# A nanobody interface on pyruvate synthase

The surface of pyruvate synthase covered by this nanobody was formed by two helical segments and their adjoining loops. It mixed exposed leucines and a tyrosine with small polar residues and several lysines. All structures and changes in binding described here were predicted computationally, and none was confirmed by measurement.

Target sequence: MFTIRIHGRAGQGCHKAAKIIGRAAFLSGYYVQDSVVYGPERRGAPVESFVRIDNKPITERGFIINPDFILIFDDSLEYKTILQDCSESMLIINTKMPKKKFQKFVKSISVIDANDLSKEILGETLPNTMMLGALVKKFNKLSLKVIEKAIDIEIGELKTENKEALHQGYKKVR

Starting nanobody: QVQLVESGGGLVQVGGSLRLSCVVSGSIDRLFVLGWYRQAPGKRREMVADIYAGGITDYAGSVKGRFTISRDNAKKTSYLQMNNVKPEDTGVYYCRLDSPGVYWGQGTQVTVSS

Predicted starting complex, target first:
Amino acid sequence: MFTIRIHGRAGQGCHKAAKIIGRAAFLSGYYVQDSVVYGPERRGAPVESFVRIDNKPITERGFIINPDFILIFDDSLEYKTILQDCSESMLIINTKMPKKKFQKFVKSISVIDANDLSKEILGETLPNTMMLGALVKKFNKLSLKVIEKAIDIEIGELKTENKEALHQGYKKVR
Amino acid sequence: QVQLVESGGGLVQVGGSLRLSCVVSGSIDRLFVLGWYRQAPGKRREMVADIYAGGITDYAGSVKGRFTISRDNAKKTSYLQMNNVKPEDTGVYYCRLDSPGVYWGQGTQVTVSS
Repeated sequence: MFTIRIHGRAGQGCHKAAKIIGRAAFLSGYYVQDSVVYGPERRGAPVESFVRIDNKPITERGFIINPDFILIFDDSLEYKTILQDCSESMLIINTKMPKKKFQKFVKSISVIDANDLSKEILGETLPNTMMLGALVKKFNKLSLKVIEKAIDIEIGELKTENKEALHQGYKKVR
Repeated sequence: QVQLVESGGGLVQVGGSLRLSCVVSGSIDRLFVLGWYRQAPGKRREMVADIYAGGITDYAGSVKGRFTISRDNAKKTSYLQMNNVKPEDTGVYYCRLDSPGVYWGQGTQVTVSS
């Protein structure tokens, strides 16, 4: 089983990212479970989503405590709390900060600045598809082509621009 | 290590039919997407059809309703049934495998004649 937990703020496409990953994993022939954890507020509130992916039917339920991957869409989130007791997870974070800033929390760290480039490509700061590109670079159970098809299914507008953001995320993640 | 071998290309008359096959061999975990691409003389290689592991298909607009892609997972094989072929279908047809990595076959020539 592979597990992914996504942290963002309302409006950053955290839930859409989970749906895209789930769709892509389903198209790849896996069993998939995706779910969301809402806060009471919509604007700017912390939100979480997660995806379980397996070769067999998924019976696990509830919160993912120690995911294989942690995606953080916004470095203004309380990432020290988010990363507590997740030292073995792969962190992928949207940040301009250097990797060493996170070394005391997790062993495996990837960084990408998804704000400026997503704004240029999409016309607004929306990091979700660029962060998925970063994930695909680090997670070898999905391909860019399958994520592109998932974007076609799950995203209603700006499909070409979101695919460009995906590819830039794949190229630029460090 | 991973090989894709196309077969079934050749000469076909306008309005006729042809069936292409692609066999995948070697050590591969999953066949995420099996596809057919083509390259006409003087043109870039273009997508013709894709079939995903779950059976979902996607087609280039120029071949919708005329071509059908299918797969046999037990035989690791994809098929392209080409019906009502047109002169613009002439080209080299390449099998493509997406399994995080991308693999291509050597290509098989299809020539549509009047």

Residues were numbered sequentially along each chain, without an antibody numbering scheme. Each candidate carried one or more swaps in the nanobody and was compared with its parent, the best design up to that point.

## Around the target's Ser28 and Lys141

The first candidate carried Phe32→Leu in CDR1 and was, in a word, better, by a large predicted margin. The phenylalanine had lain against target Ser28, Tyr30, Lys141 and Leu142, whereas leucine touched Leu142 and Ser143. Binder Arg30 gained hydrogen bonds to target Tyr30 and the Ser28 backbone, and binder Gly54 formed a backbone hydrogen bond with target Leu27, although binder Asp98 lost its bond to Ser143. Removing the bulky ring may have let the loops settle more closely. This candidate became the parent.

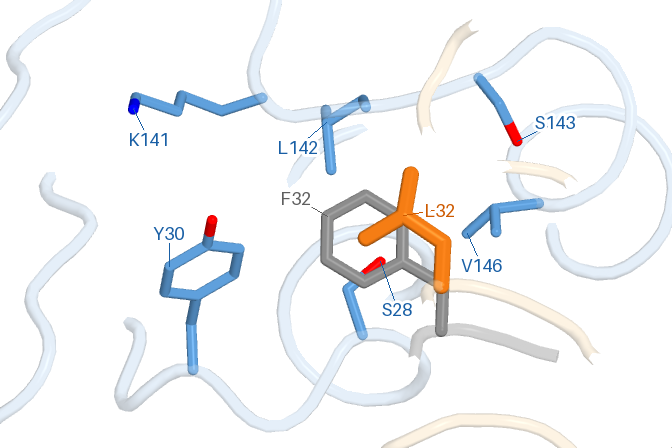
Phe32→Leu near target Ser28, Tyr30, Lys141 and Leu142, with the old side chain in gray, the new one in orange and target residues in blue. Here and below, any dashes link polar atoms that lie close in one sampled model; the discussion ignores those that don't recur across predictions.

The predicted affinity conferred by Leu32→Val with Arg96→Lys in CDR3 trailed that of the parent. Valine touched target Ser28 in place of Leu142 and Ser143, and the newly gained hydrogen bonds of binder Arg30 and Gly54 disappeared. Lys96 also brought a positive charge close to target Lys145, which the arginine had only grazed. Either swap could have been responsible, and neither was kept.

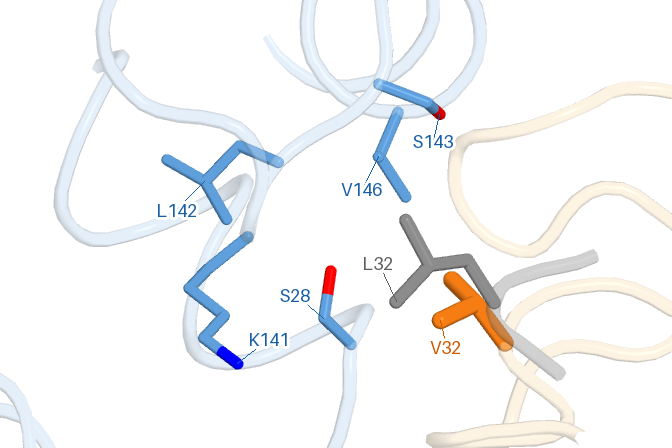
Leu32→Val near target Ser28, Leu142 and Ser143.

For Ala53→Ser in CDR2, the computed comparison with the parent came out far worse. Alanine had rested against target Ser28, but the serine variant could not be placed reliably on the target. A hydroxyl may be poorly accommodated at this close approach, although there were no contacts from which to check this.

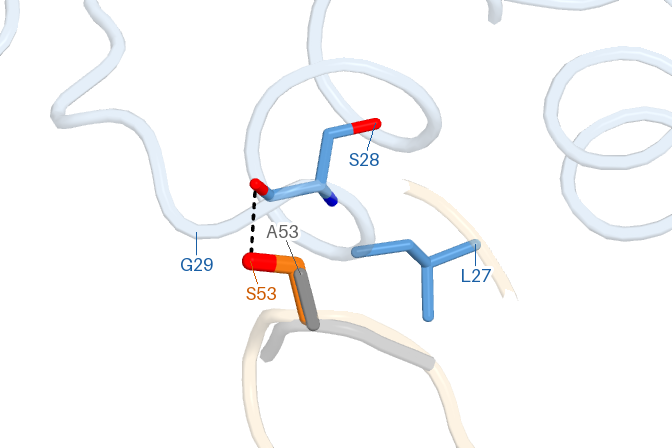
Ala53→Ser beside target Leu27, Ser28 and Gly29.

The Arg30→Leu variant, altered in CDR1, seemed in the model to bind more strongly than the parent. Arginine had hydrogen-bonded to target Tyr30, Asn55 and the Ser28 backbone, and leucine exchanged these bonds for packing against target Lys141. A lysine's hydrocarbon stem offers a nonpolar surface, and exposed hydrogen bonds must compete with water, so the exchange may have cost little. Leu30 was carried forward.

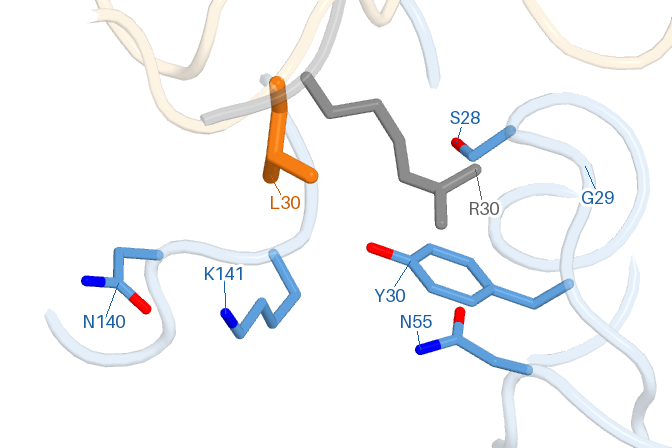
Arg30→Leu among target Ser28, Tyr30, Asn55 and Lys141.

With this parent as the baseline, Leu30→Tyr and the CDR3 swap Asp98→Ser together lowered predicted affinity. The nanobody adopted a different pose. Its Tyr30 met target Pro40 instead of Lys141, and its Ser98 hydrogen-bonded to target Glu48, whereas the aspartate had lain against Lys145. These contacts belonged to another binding arrangement and revealed little about either swap at the original site. Both were discarded.

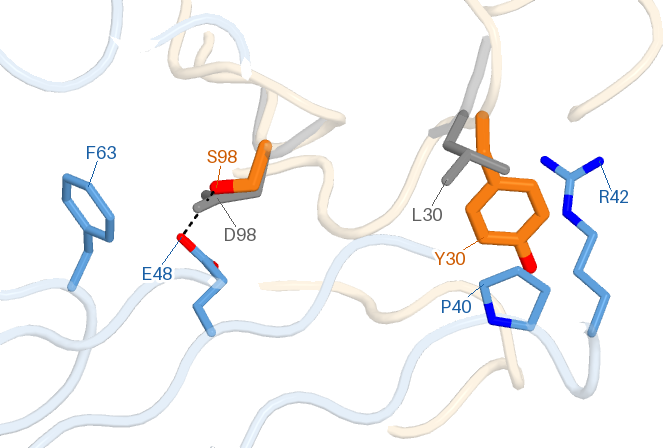
Leu30→Tyr and Asp98→Ser near target Pro40 and Glu48, with the old binder laid onto the new pose.

## CDR2 and CDR3 along the helices

Relative to the parent, Tyr52→Arg with Asp58→Leu in CDR2 made the nanobody a far poorer predicted binder. Tyrosine had packed against target Leu27, Val146 and Lys149, and aspartate had formed a salt bridge with Lys149. The candidate yielded no dependable pose. Adding a positive charge and removing a negative one beside a lysine was plausibly unfavorable, as was losing the aromatic ring, but these effects could not be separated.

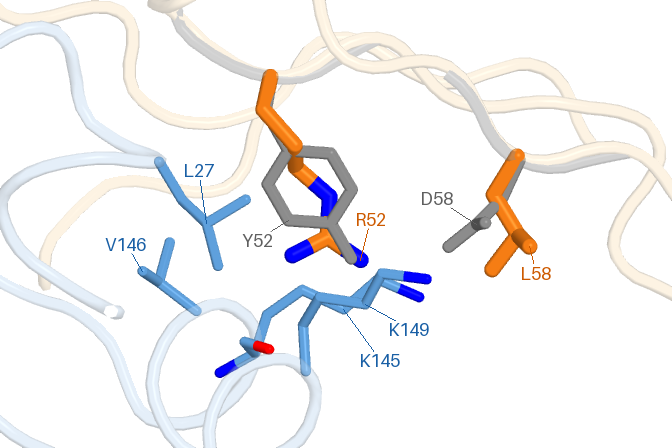
Tyr52→Arg and Asp58→Leu near target Leu27, Val146 and Lys149, with the variant laid onto the earlier design's pose.

The prediction for Ile56→Val in CDR2 could be summed up as neutral. Both branched side chains packed against target Leu27, suggesting that the extra carbon of isoleucine contributed little. The parent was unchanged.

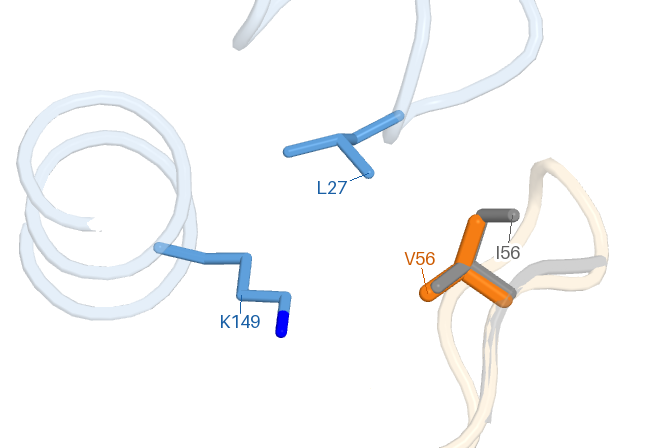
Ile56→Val near target Leu27 and Lys149.

When Ile56→Val was combined with Gly101→Leu in CDR3, the computed affinity exceeded that of the parent. Val56 again touched target Leu27, and since that swap had been neutral alone, the gain probably came from Leu101. Yet neither glycine nor leucine at this position made a lasting contact with the target. Binder Pro100 gained packing against target Ser143, while binder Leu32 lost it, and binder Val33 and Asp98 eased away from target Lys145. Replacing a flexible glycine may have reshaped or steadied CDR3. Both swaps entered the parent.

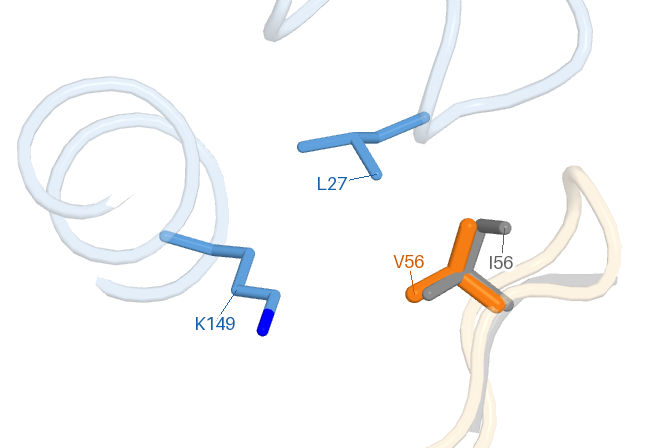
Ile56→Val, shown for this double swap, near target Leu27 and Lys149.

Set against the new parent, Asp50→Gly in CDR2 was predicted to be far worse. The salt bridge to target Lys145 vanished, together with hydrogen bonds from the binder's framework Tyr37 to Lys145 and from its Asp98 to target Ser143. Binder Val33 and Asp98 packed against Lys145 instead, but apparently could not replace a carboxylate directly paired with its charge.

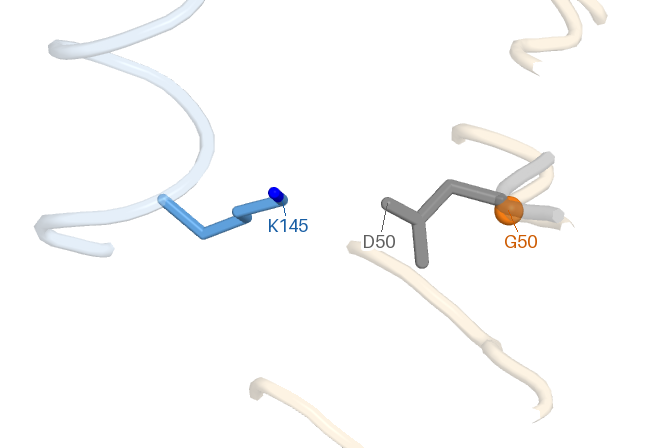
Asp50→Gly facing target Lys145.

It appeared from the prediction that the variant carrying Val56→Thr and Pro100→Ala bound less strongly than the parent. Threonine still touched target Leu27, though with a polar hydroxyl in place of a methyl group. In CDR3, proline had packed against target Asn140 and Ser143, whereas alanine scarcely reached Asn140, and binder Asp98 lost its hydrogen bond to Ser143. A looser loop or a less hydrophobic contact with Leu27 could each explain the decline. Neither swap was retained.

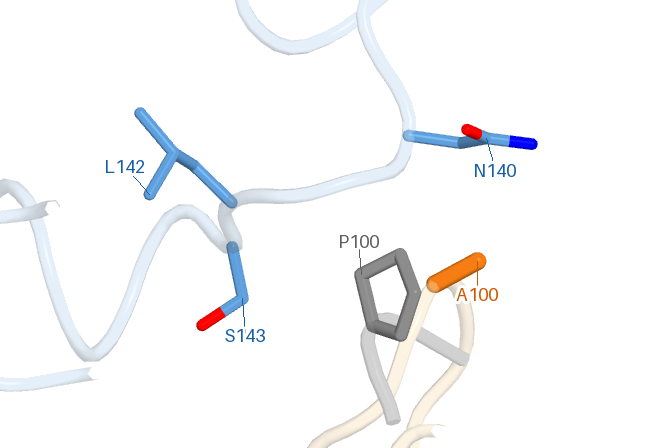
Pro100→Ala near target Asn140, Leu142 and Ser143.

## The CDR1 edge

Taking the same parent as the baseline, Leu30→Lys with Val33→Leu reduced the modelled affinity. Lysine lay against target Gly29 and Tyr30 rather than Lys141, and Leu33 packed against target Lys145, which valine had only brushed. Binder Asp29 also gained a salt bridge to target Lys141. The added contacts did not account for the decline, which could not be assigned to either swap.

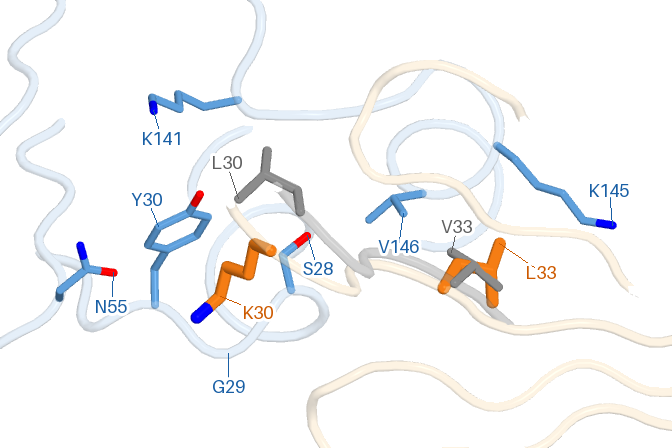
Leu30→Lys and Val33→Leu near target Gly29, Tyr30, Lys141 and Lys145.

Relative to the parent, the reversion Leu30→Arg gave a roughly equivalent predicted binder. Arginine gave up the packing against target Lys141 and recovered its hydrogen bonds to target Ser28, Tyr30 and Asn55, while binder Asp29 formed a salt bridge with Lys141. That bridge may have offset the lost packing. The earlier advantage of leucine therefore seemed to depend on the rest of the design, but Leu30 stayed in the parent.

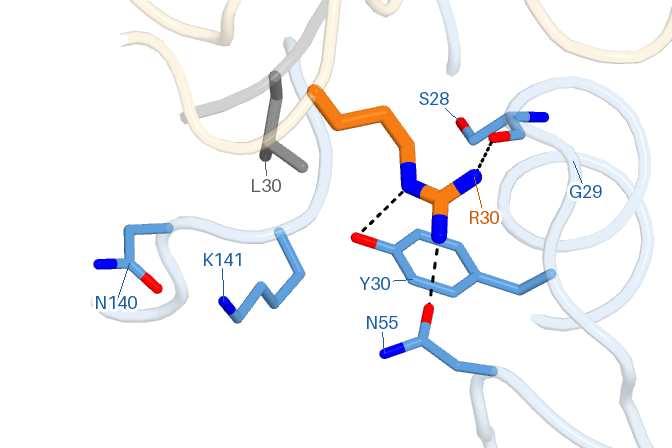
Leu30→Arg among target Ser28, Tyr30, Asn55 and Lys141.

Leu32→Ala was, in a word, neutral in the prediction, and was not adopted. Alanine touched target Ser28 instead of Leu142. Binder Leu30 shifted from target Lys141 to Tyr30, and the backbone hydrogen bond with target Leu27 passed from binder Gly54 to Ala53. The Leu142 contact thus appeared dispensable, suggesting that the original gain at position 32 owed more to removing phenylalanine than to adding leucine.

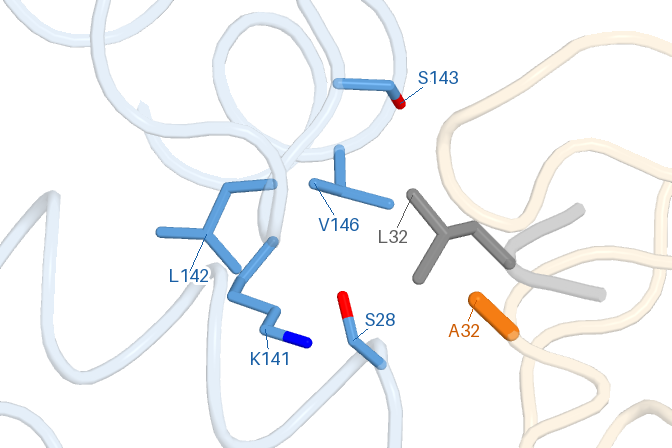
Leu32→Ala near target Ser28 and Leu142.

## CDR2 opposite the target's Lys145 and Ser28

The affinity computed for Asp50→Ser fell below that of the parent. Serine barely reached target Lys145, so the salt bridge was lost, and the hydrogen bonds of binder Tyr37 and Asp98 went with it, as they had with glycine. The penalty was smaller than for glycine, but a neutral hydroxyl did not seem able to stand in for the negative charge.

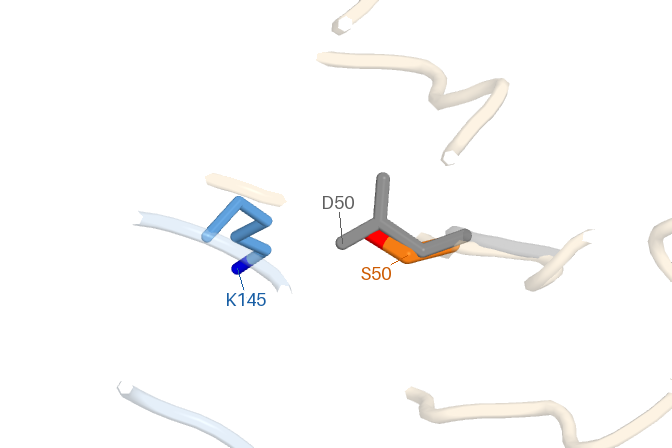
Asp50→Ser facing target Lys145.

The comparison of Ala53→Gln with the parent likewise returned a worse prediction. Glutamine packed against target Ser28, as alanine had, so the contacts offered no explanation. Because the smaller serine had fared worse still, size alone was an unlikely cause, and the position may instead disfavor polar side chains.

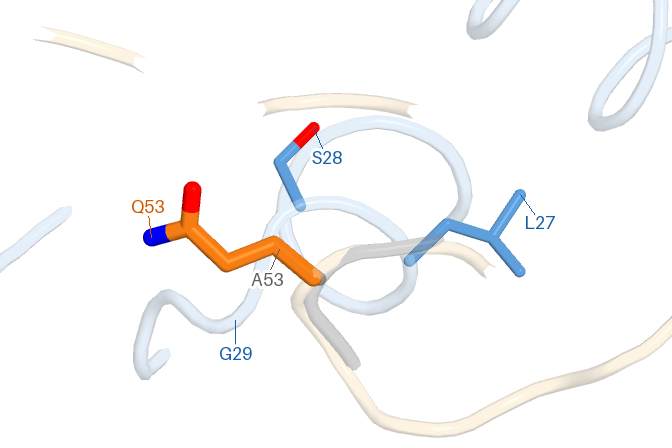
Ala53→Gln beside target Leu27, Ser28 and Gly29.

## The interface as a whole

The best design carried Arg30→Leu, Phe32→Leu, Ile56→Val and Gly101→Leu. It was predicted to bind far better than the starting nanobody, although its modelled interface was only moderately certain.

Final nanobody: QVQLVESGGGLVQVGGSLRLSCVVSGSIDLLLVLGWYRQAPGKRREMVADIYAGGVTDYAGSVKGRFTISRDNAKKTSYLQMNNVKPEDTGVYYCRLDSPLVYWGQGTQVTVSS

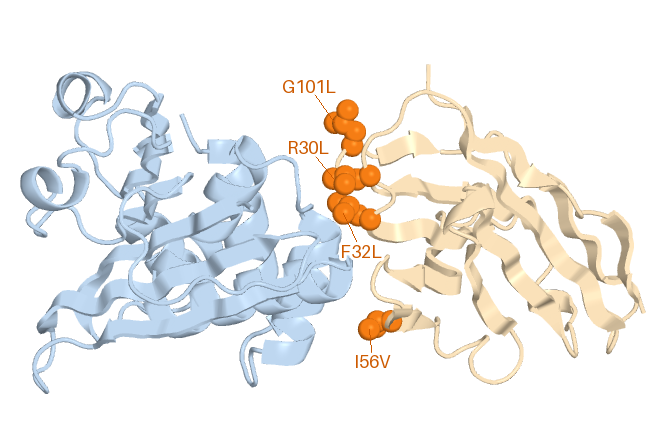
The whole final complex, with the target in pale blue, the binder in pale orange and the side chains that differ from the start as orange spheres.

The predictions favored a binder that met the target's helical lysines with negative charge. The clearest case was binder Asp50, which paired with target Lys145 alongside binder Tyr37. Binder Asp58 and Tyr52 covered target Lys149 and the nearby hydrophobic surface, although they were tested only together. Against target Leu27 and Ser28, the preferred residues were nonpolar, with alanine at binder position 53 and valine or isoleucine at 56.

In CDR1, the models favored leucine over phenylalanine at position 32 and later tolerated alanine there, while position 30 accepted leucine or arginine. In CDR3, they favored Leu101, probably for an indirect effect, with Asp98 and Pro100 retained against the target's Asn140–Ser143 loop. They argued against removing the charge at position 50, placing polar side chains at 53 or phenylalanine at 32, and giving up the aromatic and acidic pair beside target Lys149.